Antibody substitutions against an L-PSP family endoribonuclease

The target was an endoribonuclease L-PSP family protein from Acetobacteraceae: MISPFIQSHTPDNNPHGGHYSHCCTAGGFVFISGQLPITKEGIKLVNVSFEEQVKQVLENINECLISANTTRNMLAQIRVYITDVDNWPIFDKIYADWIGGHKPARAVLNVPQLHYGVAIEAEAVALVAS

The starting antibody Fv, its heavy (HC) and light (LC) chains each numbered sequentially: VH: DVQLQESGPSLVKPSQTLSLTCSVTGDSVSIHSWSWIRKFPGNRLEYMGYVYGGGSTFYNPSLKSRISITRDTSKNQYYLDLNSVTTEDTATYYCANFFLDYWGQGTLVTVSA VL: DIVLTQSPATLSVTPGNSVSLSCRASQSIYKMLHWYQQKSHESPRLLIKYASDRQSGIPSRFRGRGRGTRFRLSINSVETEDFGMYFCQQSLTDNQTFGGGTKLEIK

Predicted complex (target, then binder):
Amino acid sequence: MISPFIQSHTPDNNPHGGHYSHCCTAGGFVFISGQLPITKEGIKLVNVSFEEQVKQVLENINECLISANTTRNMLAQIRVYITDVDNWPIFDKIYADWIGGHKPARAVLNVPQLHYGVAIEAEAVALVAS
Amino acid sequence: DVQLQESGPSLVKPSQTLSLTCSVTGDSVSIHSWSWIRKFPGNRLEYMGYVYGGGSTFYNPSLKSRISITRDTSKNQYYLDLNSVTTEDTATYYCANFFLDYWGQGTLVTVSA
Amino acid sequence: DIVLTQSPATLSVTPGNSVSLSCRASQSIYKMLHWYQQKSHESPRLLIKYASDRQSGIPSRFRGRGRGTRFRLSINSVETEDFGMYFCQQSLTDNQTFGGGTKLEIK
């Protein structure tokens, strides 16, 4: 029996290249895989500012939300991984403008390295919109 | 490119409400936060607050009982209302984006009888 | 409130010489410190964000450094167009604050 409870979504301009979905809908939730600062053209933003990398990651999360027919106002949780703790306030400021008045559960963790040498990755969980 | 432009009266009497409009082009008021800043005679800058496009606000505590920042997303504008003004509110008022990298030209508002 | 103290208040310089402006925060603001230039009858212009990141179109003679509580803006080989007011600003908290400014004037 194919499970009717798990549906995978891929943003239109971000083809899947690995053994995971960009996001999945299950049980009334959207689970968003870790998003890297990679553009829709596949460009890995390793040689740009942390600020530009944050904006790209948040845009990628937004595209996953759109592909699952929901919005950032439905975010329940976001987990953020950065490689330099001195960048925490920069992330926080950009995130504040992006999320507005909504306050989902959040963790911002310092990690030794991220894939491709990027400075930020983030994963998220949202509710399916009604 | 984002452009901001202040408009409103240049003279306001004490005890009245100072009301200014910021018109935004090149970006949407509805999806970002937008700021008001003022510069007093003598070159002191004061951050006044912001409004997020969804309606939430931050106000400088020194102004909190007198300030209101609102927006109209259909006009792509946001507004400053400062109540009960005194001559100490004479300043050049600027609108700016949340990150303060785009500023309007500024408008001088004089408060005098 | 996070207080930013700029020094000196006025700095007189002959064009071609280099200068350094100071901004000190009353508590750590990490690198959430930004530098602005304001000439007479103009709006503030962002020069440096996050202590050291020069904005697009800003000449390389402008350099920022620092973190925590102590920050500096350097201008190598000052040009006549550089005269005016310079402000630092912190964005760590929603109640953002500015320094009192440094006036850069011709000697």

All structures and binding effects here came from computation rather than measurement.

The first variant, with threonine in place of HC Ser56 and tyrosine in place of LC Met32, was predicted to diminish binding sharply. Ser56 had only grazed the target's Gly101, whereas Met32 had packed against its Pro89, Ile90 and Lys93. A rigid ring may not fit where flexible methionine did, but the complex could not be modelled reliably, so the cause stayed uncertain.

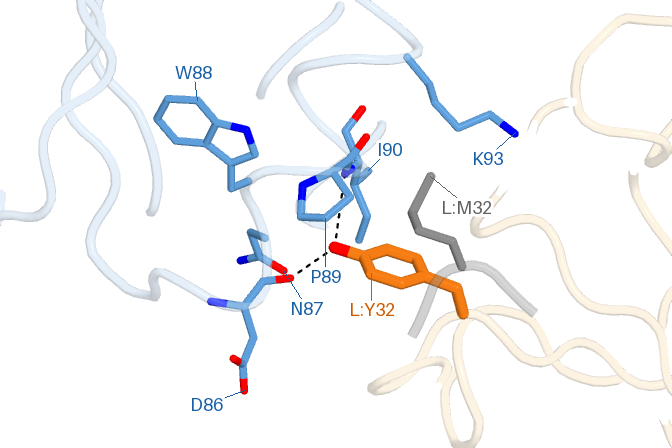
Tyrosine (orange) in place of LC Met32 (gray), with target residues in blue, including Pro89, Ile90 and Lys93. Here and below, any dashes link polar atoms that lie close in one sampled model; the text follows the consensus of the predictions, so the two can differ.

Asparagine in place of HC Gly54, with histidine in place of LC Gln55, was predicted to boost binding. Gly54 had made no steady contact, but Asn54 packed against the target's Gly100 and Gly101 and hydrogen-bonded to the Gly100 backbone. Glycines leave their backbone accessible, which suits an amide. HC Tyr52 also gained packing on target Ala96 and Gly101, and HC Ser33 another hydrogen bond to Asp97. LC position 55 stayed off the target, making Asn54 the likelier contributor. Both substitutions were kept.

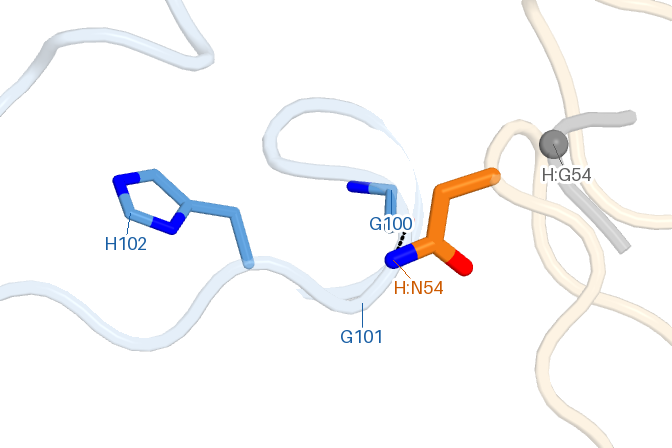
Asparagine in place of HC Gly54, with target Gly100, Gly101 and His102.

With serine in place of HC Gly53 and tyrosine in place of LC Leu92, the next variant was expected to be a stronger binder than the best design so far. The contacts did not show why: position 53 still brushed target Gly100, and position 92 still packed on Pro89. Aromatic rings stack well on proline, and serine might steady the loop. Both were carried forward.

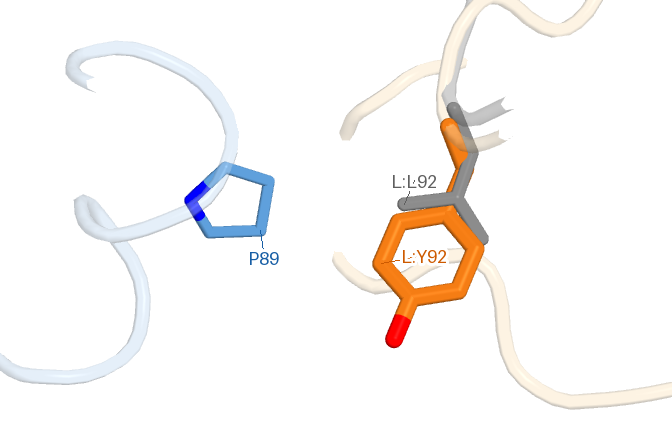
Tyrosine in place of LC Leu92, with target Pro89.

Valine in place of LC Met32 and methionine in place of LC Tyr92 were together predicted to diminish binding. Met92 still met target Pro89, but the short Val32 reached only Pro89, giving up Ile90 and Lys93. Position 32 may need both length and flexibility, though neither substitution tried there came alone.

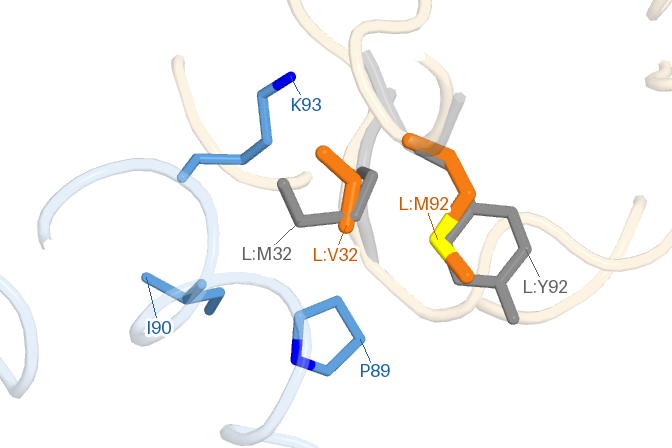
Valine in place of LC Met32 and methionine in place of LC Tyr92, with target Pro89, Ile90 and Lys93.

A variant with leucine in place of LC Tyr30 and aspartate in place of LC Gln96 was expected to bind about as well as the best design so far. Leucine preserved the packing on target Pro89. Asp96 formed a salt bridge with target Lys93, which glutamine had only skimmed, but the cost of shedding water may have offset it. Neither was kept.

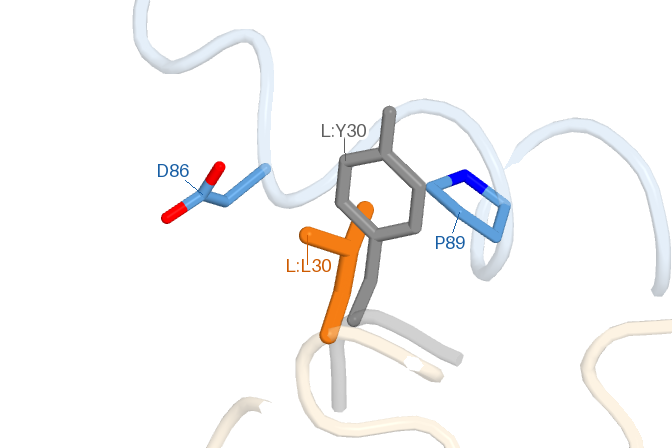
Leucine in place of LC Tyr30, with target Asp86 and Pro89.

Tyrosine in place of HC Ser33, combined with threonine in place of HC Phe99, was predicted to diminish binding greatly. No dependable model of the complex emerged. Ser33 had hydrogen-bonded to target Asp97 through backbone and side chain, and Phe99 had covered Lys93, Ile94 and Asp97. Crowding by tyrosine or lost nonpolar surface with threonine could have been responsible.

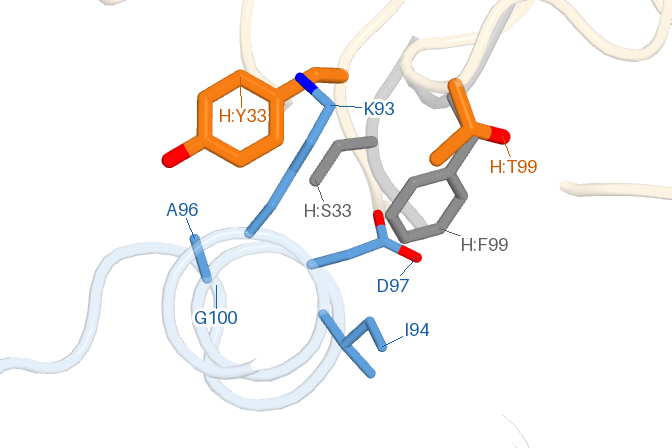
Tyrosine in place of HC Ser33 and threonine in place of HC Phe99, with target Lys93, Ile94 and Asp97.

Tyrosine in place of HC His32 and leucine in place of HC Phe99 left predicted binding about the same. Tyr32 lost histidine's hydrogen bond to target Asp97, and Leu99 packed only on Lys93. New contacts from LC Lys49 and Tyr50 to target Glu51 may have compensated. The pair was not retained.

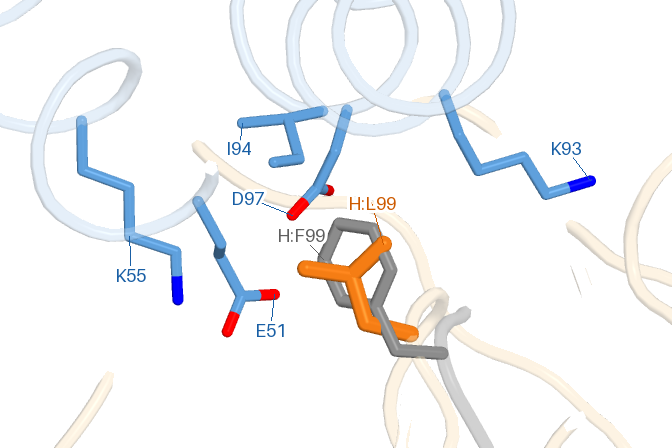
Leucine in place of HC Phe99, with target Lys93, Ile94 and Asp97.

Next came glutamine in place of LC Lys31 and arginine in place of LC Thr93, with little predicted effect on binding. Gln31 kept the hydrogen bond to target Asn87, added one to the Asp86 backbone and packed on Ile90, while Arg93 lost threonine's faint touch on Lys93. A neutral amide seemed an adequate stand-in for lysine, but the best design so far stood.

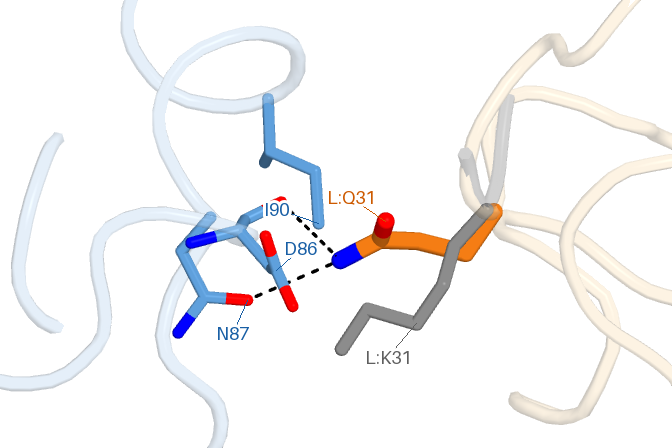
Glutamine in place of LC Lys31, with target Asp86, Asn87 and Ile90.

The variant with aspartate in place of HC Asn54 and tyrosine in place of HC Phe98 was expected to be a weaker binder. Asn54 had by then been hydrogen-bonding to the backbones of both target Gly100 and Gly101. Aspartate, whose side chain cannot ordinarily donate a hydrogen bond, kept only the Gly101 bond, and both it and HC Tyr52 stopped packing on that glycine. Tyr98 held target Lys93 and Asp97 but lost Ala96.

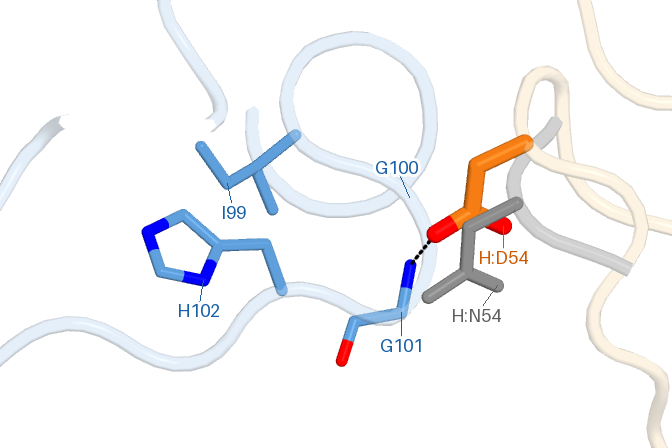
Aspartate in place of HC Asn54, with target Gly100 and Gly101.

A large drop in binding was predicted for arginine in place of HC Phe98 and arginine in place of LC Tyr92. Phe98 had lain against target Lys93, Ala96 and Asp97, and Tyr92 against Pro89. Putting positive charges on these packing surfaces near Lys93 was plausibly costly, though the modelled complex was too uncertain to tell.

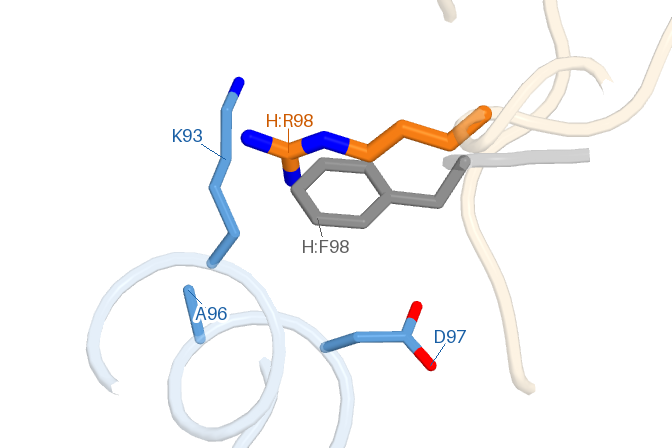
Arginine in place of HC Phe98, with target Lys93, Ala96 and Asp97.

Leucine in place of LC Tyr92, with aspartate in place of LC Gln96, was predicted to leave binding essentially unchanged. Leu92 packed on target Pro89, and LC Thr93 gained a backbone hydrogen bond to Lys93. This time Asp96 formed no salt bridge, so that pairing looked unreliable, and a ring at position 92 seemed dispensable. Neither was adopted.

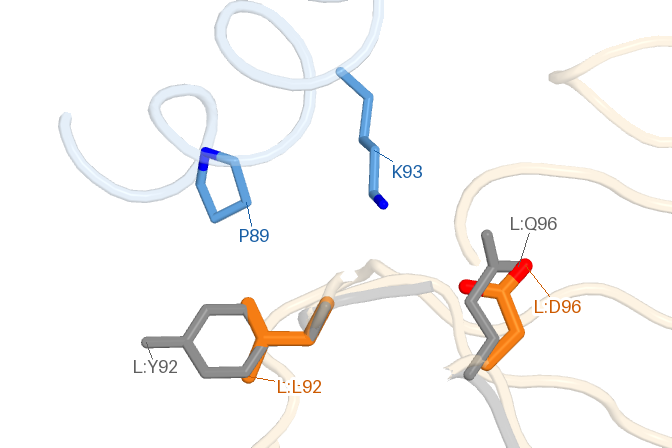
Leucine in place of LC Tyr92 and aspartate in place of LC Gln96, with target Pro89 and Lys93.

With phenylalanine in place of HC Trp34 and tyrosine in place of HC Phe98, expected binding was again similar to the best design so far, which stayed. Position 34 made no steady contact either way, and Tyr98 once more lost only target Ala96. This apparent tolerance pointed to Asp54 as the likelier cause of the earlier decline.

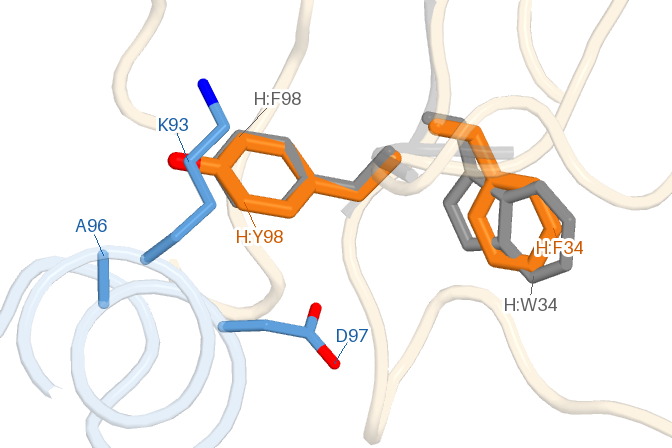
Tyrosine in place of HC Phe98 and phenylalanine in place of HC Trp34, with target Lys93, Ala96 and Asp97.

Glycine in place of HC Ser53 and methionine in place of LC Tyr50 made a variant expected to be a far weaker binder. Gly53 lost a marginal touch on target Gly100, and Met50 still packed on Ile90, so the contacts explained little. A looser loop or the missing ring might have mattered.

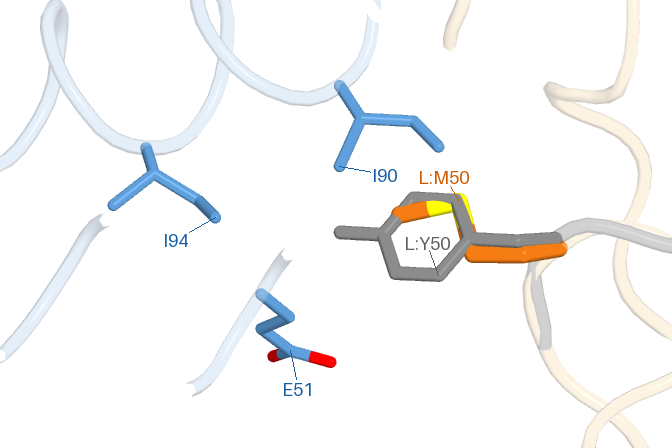
Methionine in place of LC Tyr50, with target Glu51, Ile90 and Ile94.

Leucine in place of HC Ile31 and phenylalanine in place of LC Tyr30 were predicted to make little difference to binding. Leu31 lost a glancing contact with target Asp97, and Phe30 packed on Pro89 as tyrosine had, suggesting that the hydroxyl was unnecessary. Neither was kept.

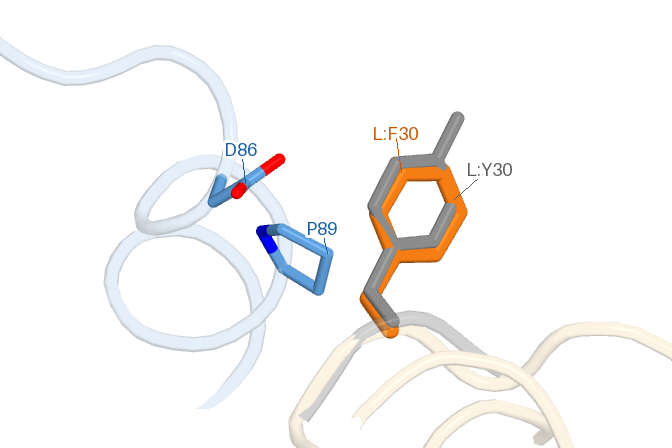
Phenylalanine in place of LC Tyr30, with target Asp86 and Pro89.

The best design overall, expected to be a stronger binder than the start, carried HC Ser53 and Asn54 with LC His55 and Tyr92: VH: DVQLQESGPSLVKPSQTLSLTCSVTGDSVSIHSWSWIRKFPGNRLEYMGYVYSNGSTFYNPSLKSRISITRDTSKNQYYLDLNSVTTEDTATYYCANFFLDYWGQGTLVTVSA VL: DIVLTQSPATLSVTPGNSVSLSCRASQSIYKMLHWYQQKSHESPRLLIKYASDRHSGIPSRFRGRGRGTRFRLSINSVETEDFGMYFCQQSYTDNQTFGGGTKLEIK

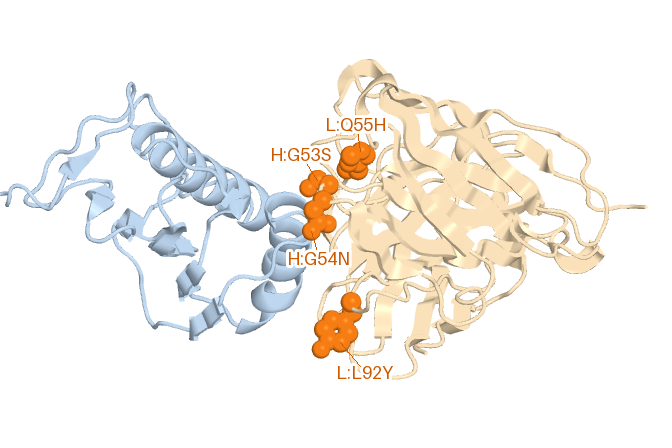
The final complex, target pale blue and binder pale orange, with side chains that differ from the start as orange spheres.

The predictions favored nonpolar cover for the target's helical surface from Pro89 to Asp97: methionine at LC 32, tyrosine at LC 50, a ring or leucine at LC 30 and 92, and phenylalanines at HC 98 and 99, where tyrosine and leucine respectively seemed tolerable. Around this they favored HC Ser33 at Asp97, and HC Tyr52, Ser53 and the neutral amide of Asn54 along the Gly100 and Gly101 loop. LC Lys49 and Arg67 formed salt bridges with Glu51 and Asp86, though neither was varied, and lysine or glutamine at LC 31 served Asn87. With the caution that every substitution came paired, the predictions argued against aspartate at HC 54, arginine at HC 98 or LC 92, tyrosine at HC 33, threonine at HC 99, methionine at LC 50, and a short or bulky side chain at LC 32.